The target is a bacterial protein annotated as Metanogen output domain-containing protein.

Target sequence: MTDSSYFQDIVSALEKALYYERGRGGYFRATMVGTDFIDREQIKGETSEEVIESCVNVLVANKTIKKATSTKDRSGTFFTFQIEGCVHLPVEARLKEEGVPAFVCPPINMILYKIRELAGLAVEIADISVGQEKGRCIVRVVIFKQK

Starting minibinder: MKKIKNEEEAEKALERMAEFWVIYDVGNLSKEEKKELDELAEQVIDYLKEKGIDEKEYKEIRAQYEELKKGEGDDQRDALRQLLGLLMEYVLAR

A model of the two together, with the target as the first chain:
């Protein structure tokens, strides 16, 4: 049984179960989602920007997402990602319809995990906004340039 | 105490608040650090109110700030995350 709709239903149910058990604190339990996948890939980079580009290339090649772009603020600390065509979008959109806010973003988890690993920077997801009508998610992230 | 006058000052305040969230252990802040975090939050919220966020947006931010004051452990850290996400949306969307 490998129907993508089936697995989307299972993932939605697991995320909903975590949310009902932990409430908003479930966010910090879900940051590992996706890290095993990206660990099997060859990600390169010494800066956050280089690591982002390398991760995005892998995610596009594996058809996890169609496209991702990012912008940063004047300080260079606050990043806003726009992710298009993410395979996880239907899961998060369904949860939003059921009153469960988006709190898991595997593509961004993978990127931030690799930034921690390769650039040694402190990073966190601040916000996930699901825009199903436009087929995209907006994820706001903090990436510190130095300790 | 201090009044944020422009977007650059708001961004610096946000950056300092993000340090308390990402780098510091928010459940183990000193009295001075807790006071600084509270003052920064109030300053950014006041700035946004003057920039004309509507009453619904203002109430949402205030409610999230109250969750920060009530929380412990993961709940407190998540409350600061959510507050920062809202503040980032309204300050940095320029």
């Amino acid at each position: 049984m490998t129907d993508s709709s089936y697995f989307q239903d299972i993932v939605s149910a697991l995320e909903k179960a975590l949310y009902y058990e932990r409430g908003r604190g479930g966010y910090f339990r879900a940051t590992m989602v996706g890290t095993d996948f990206i660990d099997r890939e060859q990600i390169k980079g010494e800066t956050s920007e280089e690591v982002i580009e390398s991760c995005v290339n892998v995610l596009v090649a594996n058809k996890t997402i169609k496209k991702a772009t990012s912008t940063k603020d004047r300080s260079g600390t606050f990043f806003t990602f726009q992710i298009e065509g993410c395979v996880h979008l239907p899961v998060e959109a369904r949860l939003k319809e059921e009153g469960v806010p988006a709190f898991v973003c595997p593509p961004i988890n993978m990127i931030l995990y690799k930034i921690r690993e390769l650039a040694g920077l402190a990073v966190e997801i601040a916000d996930i906004s699901v825009g199903q009508e436009k087929g995209r998610c907006i994820v706001r992230v903090v990436i510190f340039k130095q300790k | 105490m201090k009044k944020i006058k422009n977007e650059e000052e708001a961004e610096k305040a946000l950056e300092r608040m993000a340090e308390f969230w990402v780098i510091y252990d928010v459940g183990n802040l000193s009295k001075e650090e807790k006071k600084e975090l509270d003052e920064l939050a109030e300053q950014v919220i006041d700035y946004l109110k003057e920039k004309g966020i509507d009453e619904k947006e203002y109430k949402e931010i205030r409610a999230q700030y109250e969750e920060l004051k009530k929380g412990e452990g993961d709940d407190q850290r998540d409350a600061l995350r959510q507050l920062l996400g809202l503040l980032m949306e309204y300050v940095l969307a320029r």

Every structure and every effect on binding here comes from computation, not measurement.

We begin with leucine in place of Ile23, in the binder's first helix, and the predicted strength of binding persists. Either side chain rests against the target's Phe144, so this contact seems indifferent to where the chain branches. We keep the starting design.

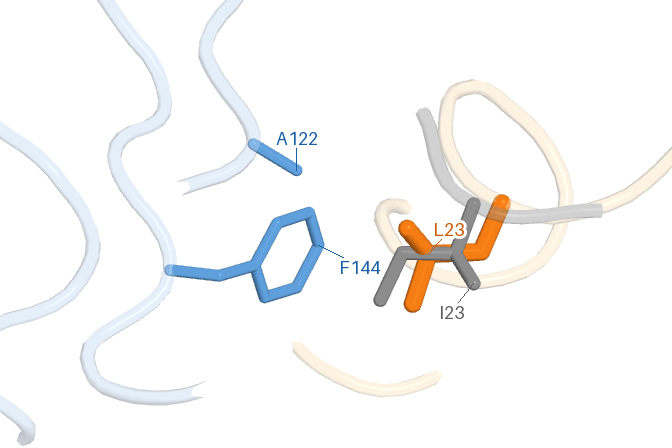
Leucine in place of Ile23 near the target's Ala122 and Phe144, with the old side chain gray, the new one orange and the target blue. Only one of the repeated predictions is pictured each time, with dashes for its possible hydrogen bonds; only those that persist from model to model count as bonds in the text.

Next, with arginine in place of Met88, in the binder's fourth helix, predicted affinity stays about level. Methionine lies against the target's Phe78 and Arg140; arginine keeps Phe78 and trades Arg140 for a salt bridge to Asp73. Meanwhile the first helix loses some packing against the target's Phe78 and Val142, which may cancel the gain. Methionine stays.

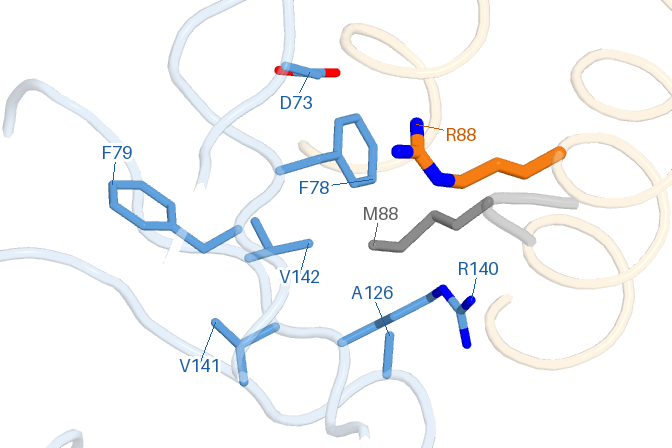
Arginine in place of Met88, with the target's Asp73, Phe78 and Arg140.

With isoleucine in place of Val22, in the first helix, modelled binding improves. Both residues touch the target's Glu124 and Phe144, but isoleucine gives up Ala122 and reaches Val142. Its extra carbon probably fills this hydrophobic patch better. This becomes the best design so far, although the binder's Glu89 now sits near a like charge, the target's Asp127.

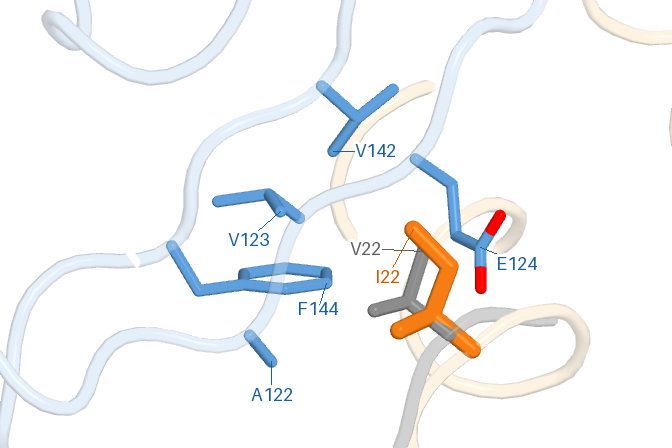
Isoleucine in place of Val22, with the target's Ala122, Glu124, Val142 and Phe144.

Now take aspartate in place of Glu8 and glutamate in place of Ile22. Predicted binding weakens sharply, and no reliable pose emerges. Glu8 only grazes the target's Arg74, so I suspect position 22, where a negative charge would face the target's hydrophobic patch and acidic Glu124. Both substitutions are dropped.

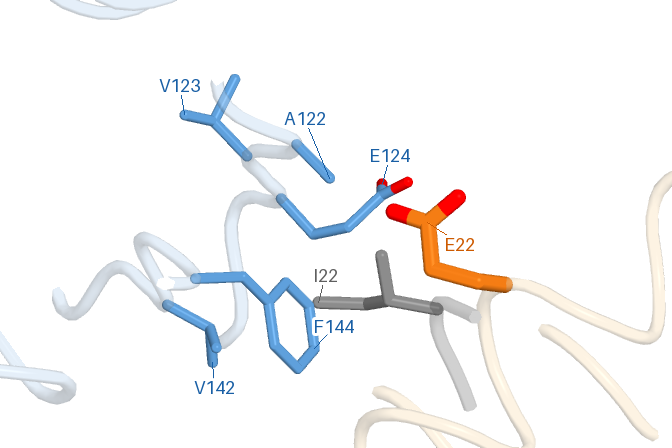
Glutamate in place of Ile22, with the target's Glu124, Val142 and Phe144.

With methionine in place of Ala18 and valine in place of Arg77, computed affinity falls steeply, again without a trustworthy pose. Ala18, in the first helix, nestles against the target's Phe78 and Val142, where methionine may not fit. Valine, in the fourth helix, may be too short to reach the target's Phe28 as arginine does. Either could be responsible, and neither is kept.

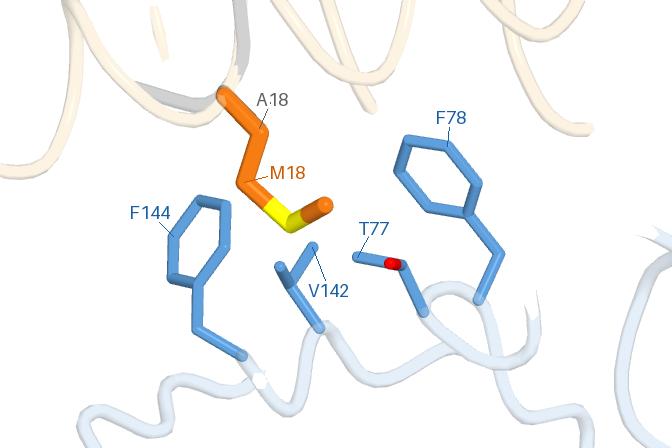
Methionine in place of Ala18, laid onto the earlier design's pose, with the target's Phe78, Val142 and Phe144.

The next round puts glutamate in place of Asp78 and lysine in place of Glu89, both in the fourth helix, and predicted binding improves. The binder's position 78 still touches the target's Arg24. Lysine keeps the contact with the target's Arg140 while removing the like charge beside Asp127, and the binder's Met88 gains the target's Val142. Relieving that repulsion is a plausible explanation, though the substitutions arrive together. We carry both forward.

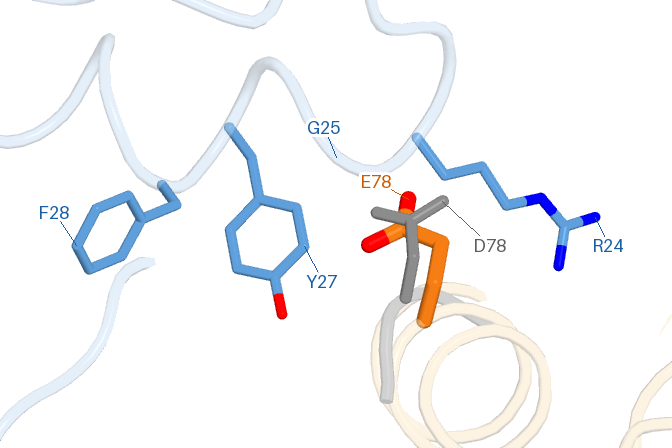
Glutamate in place of Asp78, with the target's Arg24, Tyr27 and Phe28.

With aspartate in place of Glu78 and phenylalanine in place of Lys89, the expected strength of binding shrinks greatly, and the pose becomes uncertain. Aspartate served beside the target's Arg24 in earlier designs, so suspicion falls on phenylalanine, a rigid ring near the target's charged Arg140 and Asp127. We discard the pair.

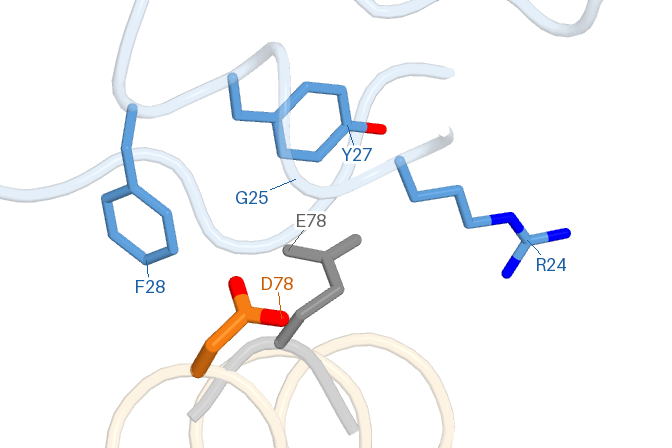
Aspartate in place of Glu78, with the target's Arg24, Tyr27 and Phe28.

For tyrosine in place of Glu7 and valine in place of Ala18, predicted affinity falls far below the best design so far, with no dependable pose. Tyrosine cannot make Glu7's salt bridge to the target's Arg74, and branched valine may crowd the target's Phe78 and Val142. We cannot separate these effects, and keep neither substitution.

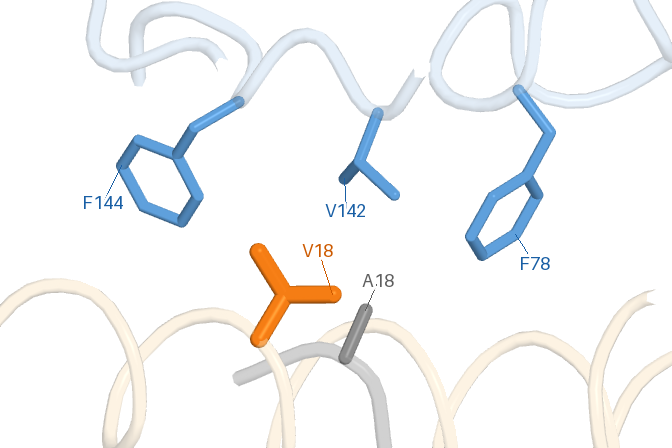
Valine in place of Ala18, with the target's Phe78, Val142 and Phe144.

With histidine in place of Glu11 and glutamine in place of Met88, modelled binding suffers. In the first helix, histidine replaces a repulsion from the target's Asp73 with a hydrogen bond, but gives up a salt bridge to Arg74. Glutamine holds the target's Phe78 and Arg140 while losing Ala126 and Val142, and the binder's Leu92 slips off Phe78. The hydrogen bond apparently cannot cover these losses, so we move on without either.

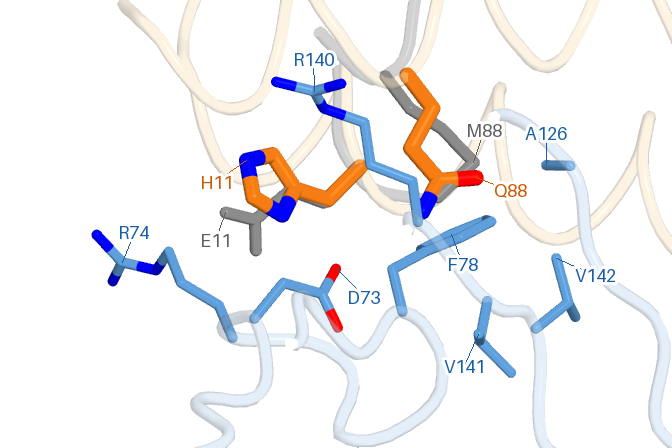
Glutamine in place of Met88 and histidine in place of Glu11, with the target's Asp73, Arg74, Phe78, Arg140 and Val142.

Now consider glutamine in place of Ala18 and tryptophan in place of Glu78. The predicted strength of binding shrinks drastically, and no convincing pose is found. Glutamine would push a larger, polar group against the target's Phe78 and Val142, while tryptophan brings bulk where an acid meets the target's Arg24. Either might disrupt the fit; both are set aside.

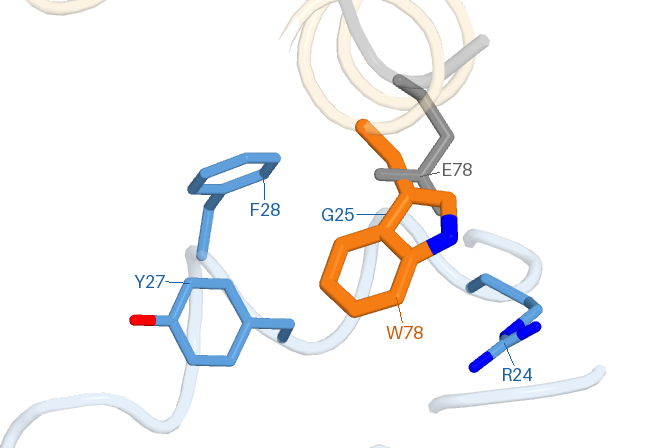
Tryptophan in place of Glu78, with the target's Arg24, Tyr27 and Phe28.

With leucine in place of Glu8 and glycine in place of Arg81, computed affinity falls. Leucine touches the target's Arg74 just as glutamate does. Arg81, in the fourth helix, lies against the target's Ala126 and hydrogen-bonds to its backbone, whereas glycine scarcely reaches it. That loss is the likelier cause, despite a new contact between the binder's Gln82 and the target's Tyr27. Neither substitution stays.

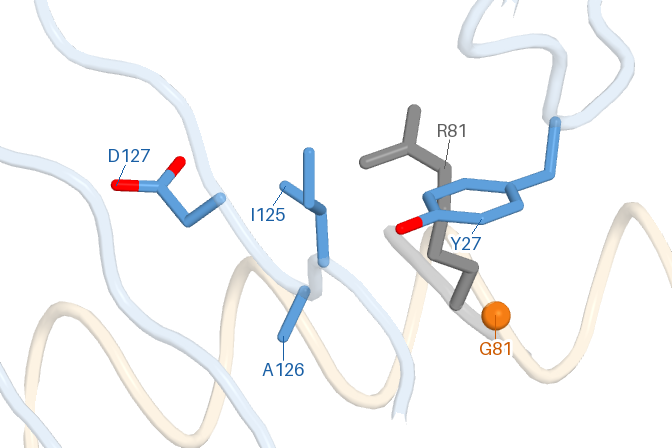
Glycine in place of Arg81, with the target's Tyr27, Ile125, Ala126 and Asp127.

For valine in place of Glu15 and aspartate in place of Glu39, predicted binding improves. Valine, in the first helix, gives up a hydrogen bond to the target's Thr77 but still packs against Thr77 and Phe78. Position 39, in the second helix, has no lasting target contact either way. A nonpolar neighbor may suit the Phe78 ring better, though this round does not isolate it. Both join the best design so far.

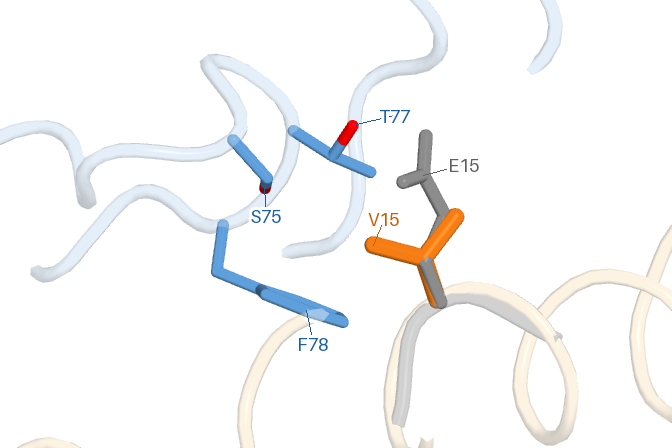
Valine in place of Glu15, with the target's Ser75, Thr77 and Phe78.

With arginine in place of Glu66, the modelled strength of binding persists. Neither side chain makes steady contact with the target from this spot in the third helix, which probably explains why reversing the charge matters so little. Glutamate stays.

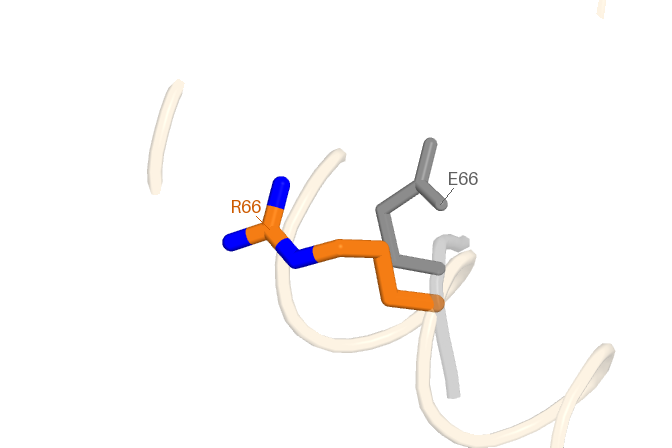
Arginine in place of Glu66, with no target residue close enough to be drawn.

With asparagine in place of Val15 and tyrosine in place of Glu78, predicted affinity falls a long way. Asparagine hydrogen-bonds to the target's Ser75 and Thr77, and tyrosine leans on the target's Tyr27, which glutamate only brushes. But the binder's Ala18 loses the target's Val142, Arg77 loses a salt bridge to the target's Glu124, and Arg81 shifts its backbone hydrogen bond from the target's Ala126 to Ile125. The new contacts seem to come at the expense of the wider fit, and we keep neither substitution.

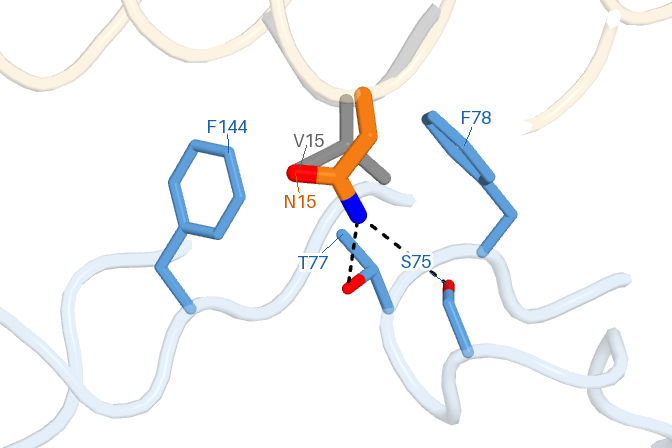
Asparagine in place of Val15, with the target's Ser75, Thr77 and Phe78.

With glycine in place of Ala18, alone, computed binding suffers badly. Alanine's methyl group meets the target's Phe78, Val142 and Phe144; glycine merely skims Phe144. It probably leaves a gap and may also loosen the helix. Alanine stays.

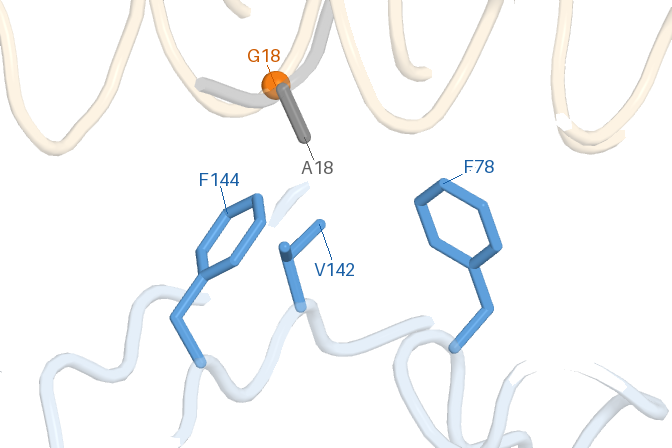
Glycine in place of Ala18, with the target's Phe78, Val142 and Phe144.

For arginine in place of Glu19 and asparagine in place of Lys89, the predicted strength of binding shrinks greatly. Arginine, in the first helix, rests on the target's Phe144 as glutamate does. Asparagine exchanges lysine's packing against the target's Arg140 for hydrogen bonds to Asp127 and Arg140. These contacts do not explain so large a drop. Both substitutions are dropped.

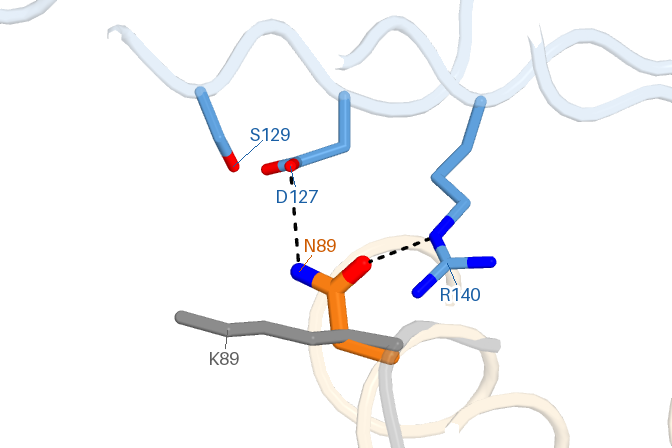
Asparagine in place of Lys89, with the target's Asp127, Ser129 and Arg140.

With phenylalanine in place of Trp21, in the first helix, expected affinity falls. Tryptophan spans the target's Glu124, Ala126 and Val142, while phenylalanine reaches only Glu124, and the binder's Met88 also loses Val142. The smaller ring apparently covers too little of these strands, so we retain tryptophan.

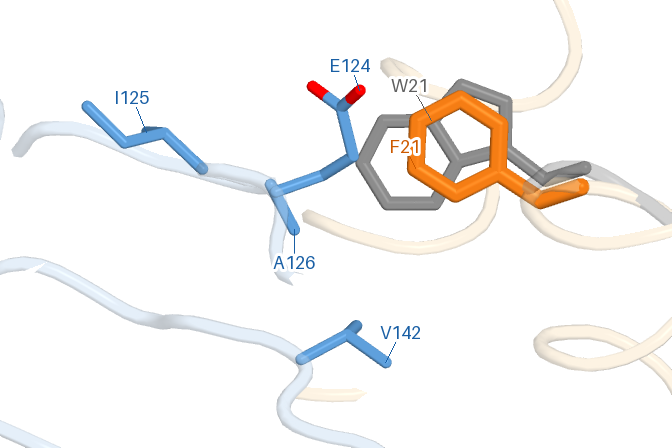
Phenylalanine in place of Trp21, with the target's Glu124, Ile125, Ala126 and Val142.

With valine in place of Leu84 and glutamate in place of Ala93, predicted binding improves. Position 84, in the fourth helix, has no steady target contact before or after. Glutamate, in the binder's tail, adds a salt bridge to the target's Arg140 where alanine offers no lasting contact. The binder's Trp21 gains the target's Ile125, while Met88 loses the target's Ala126 and Val142. The salt bridge is the natural explanation, though valine may contribute indirectly. We keep both.

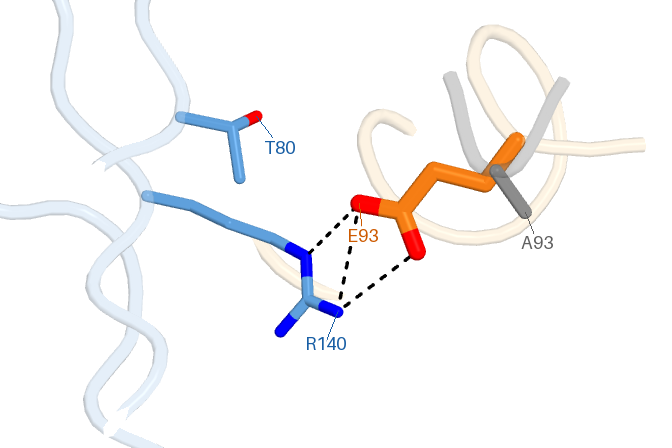
Glutamate in place of Ala93, with the target's Thr80 and Arg140.

That gives us the best design overall, with a confidently modelled interface and far better predicted binding than the start. It carries Val15, Ile22, Asp39, Glu78, Val84, Lys89 and Glu93.

Final sequence: MKKIKNEEEAEKALVRMAEFWIIYDVGNLSKEEKKELDDLAEQVIDYLKEKGIDEKEYKEIRAQYEELKKGEGDDQREALRQLVGLLMKYVLER

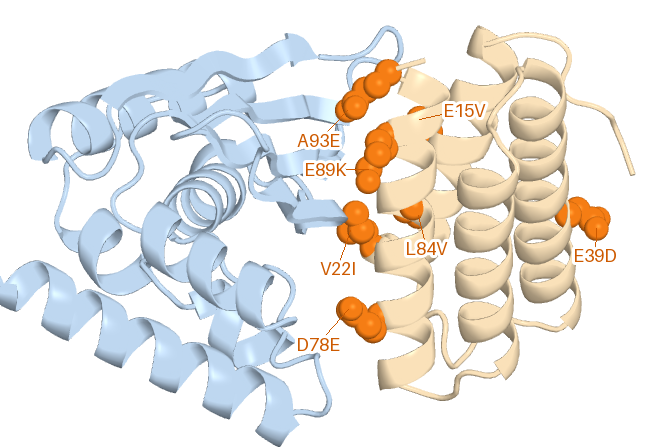
The final complex, with the target pale blue, the binder pale orange and the side chains that differ from the start as orange spheres.

So what does this target want? The predictions favor hydrophobic cover for its Phe78, Val142 and Phe144 and the neighboring strand. On the binder's first helix, that means alanine at 18, a broad tryptophan at 21 and isoleucine at 22, supported by Leu14, probably valine at 15, and isoleucine or leucine at 23. From the fourth helix, Met88 and Leu92 close in on the target's Phe78.

Around that core, the favored designs have Arg81 reaching the backbone of the target's Ala126, Lys89 beside its Arg140, and glutamates at 7 and 93 pairing with its Arg74 and Arg140.

The predictions argue most directly against glycine at binder position 18 and a smaller ring at 21. From paired substitutions, and so less certainly, they also discourage larger residues at 18, an acid at 22, aromatics at 78 or 89, and glycine at 81. And they give no reason to chase new hydrogen bonds at the cost of the central packing.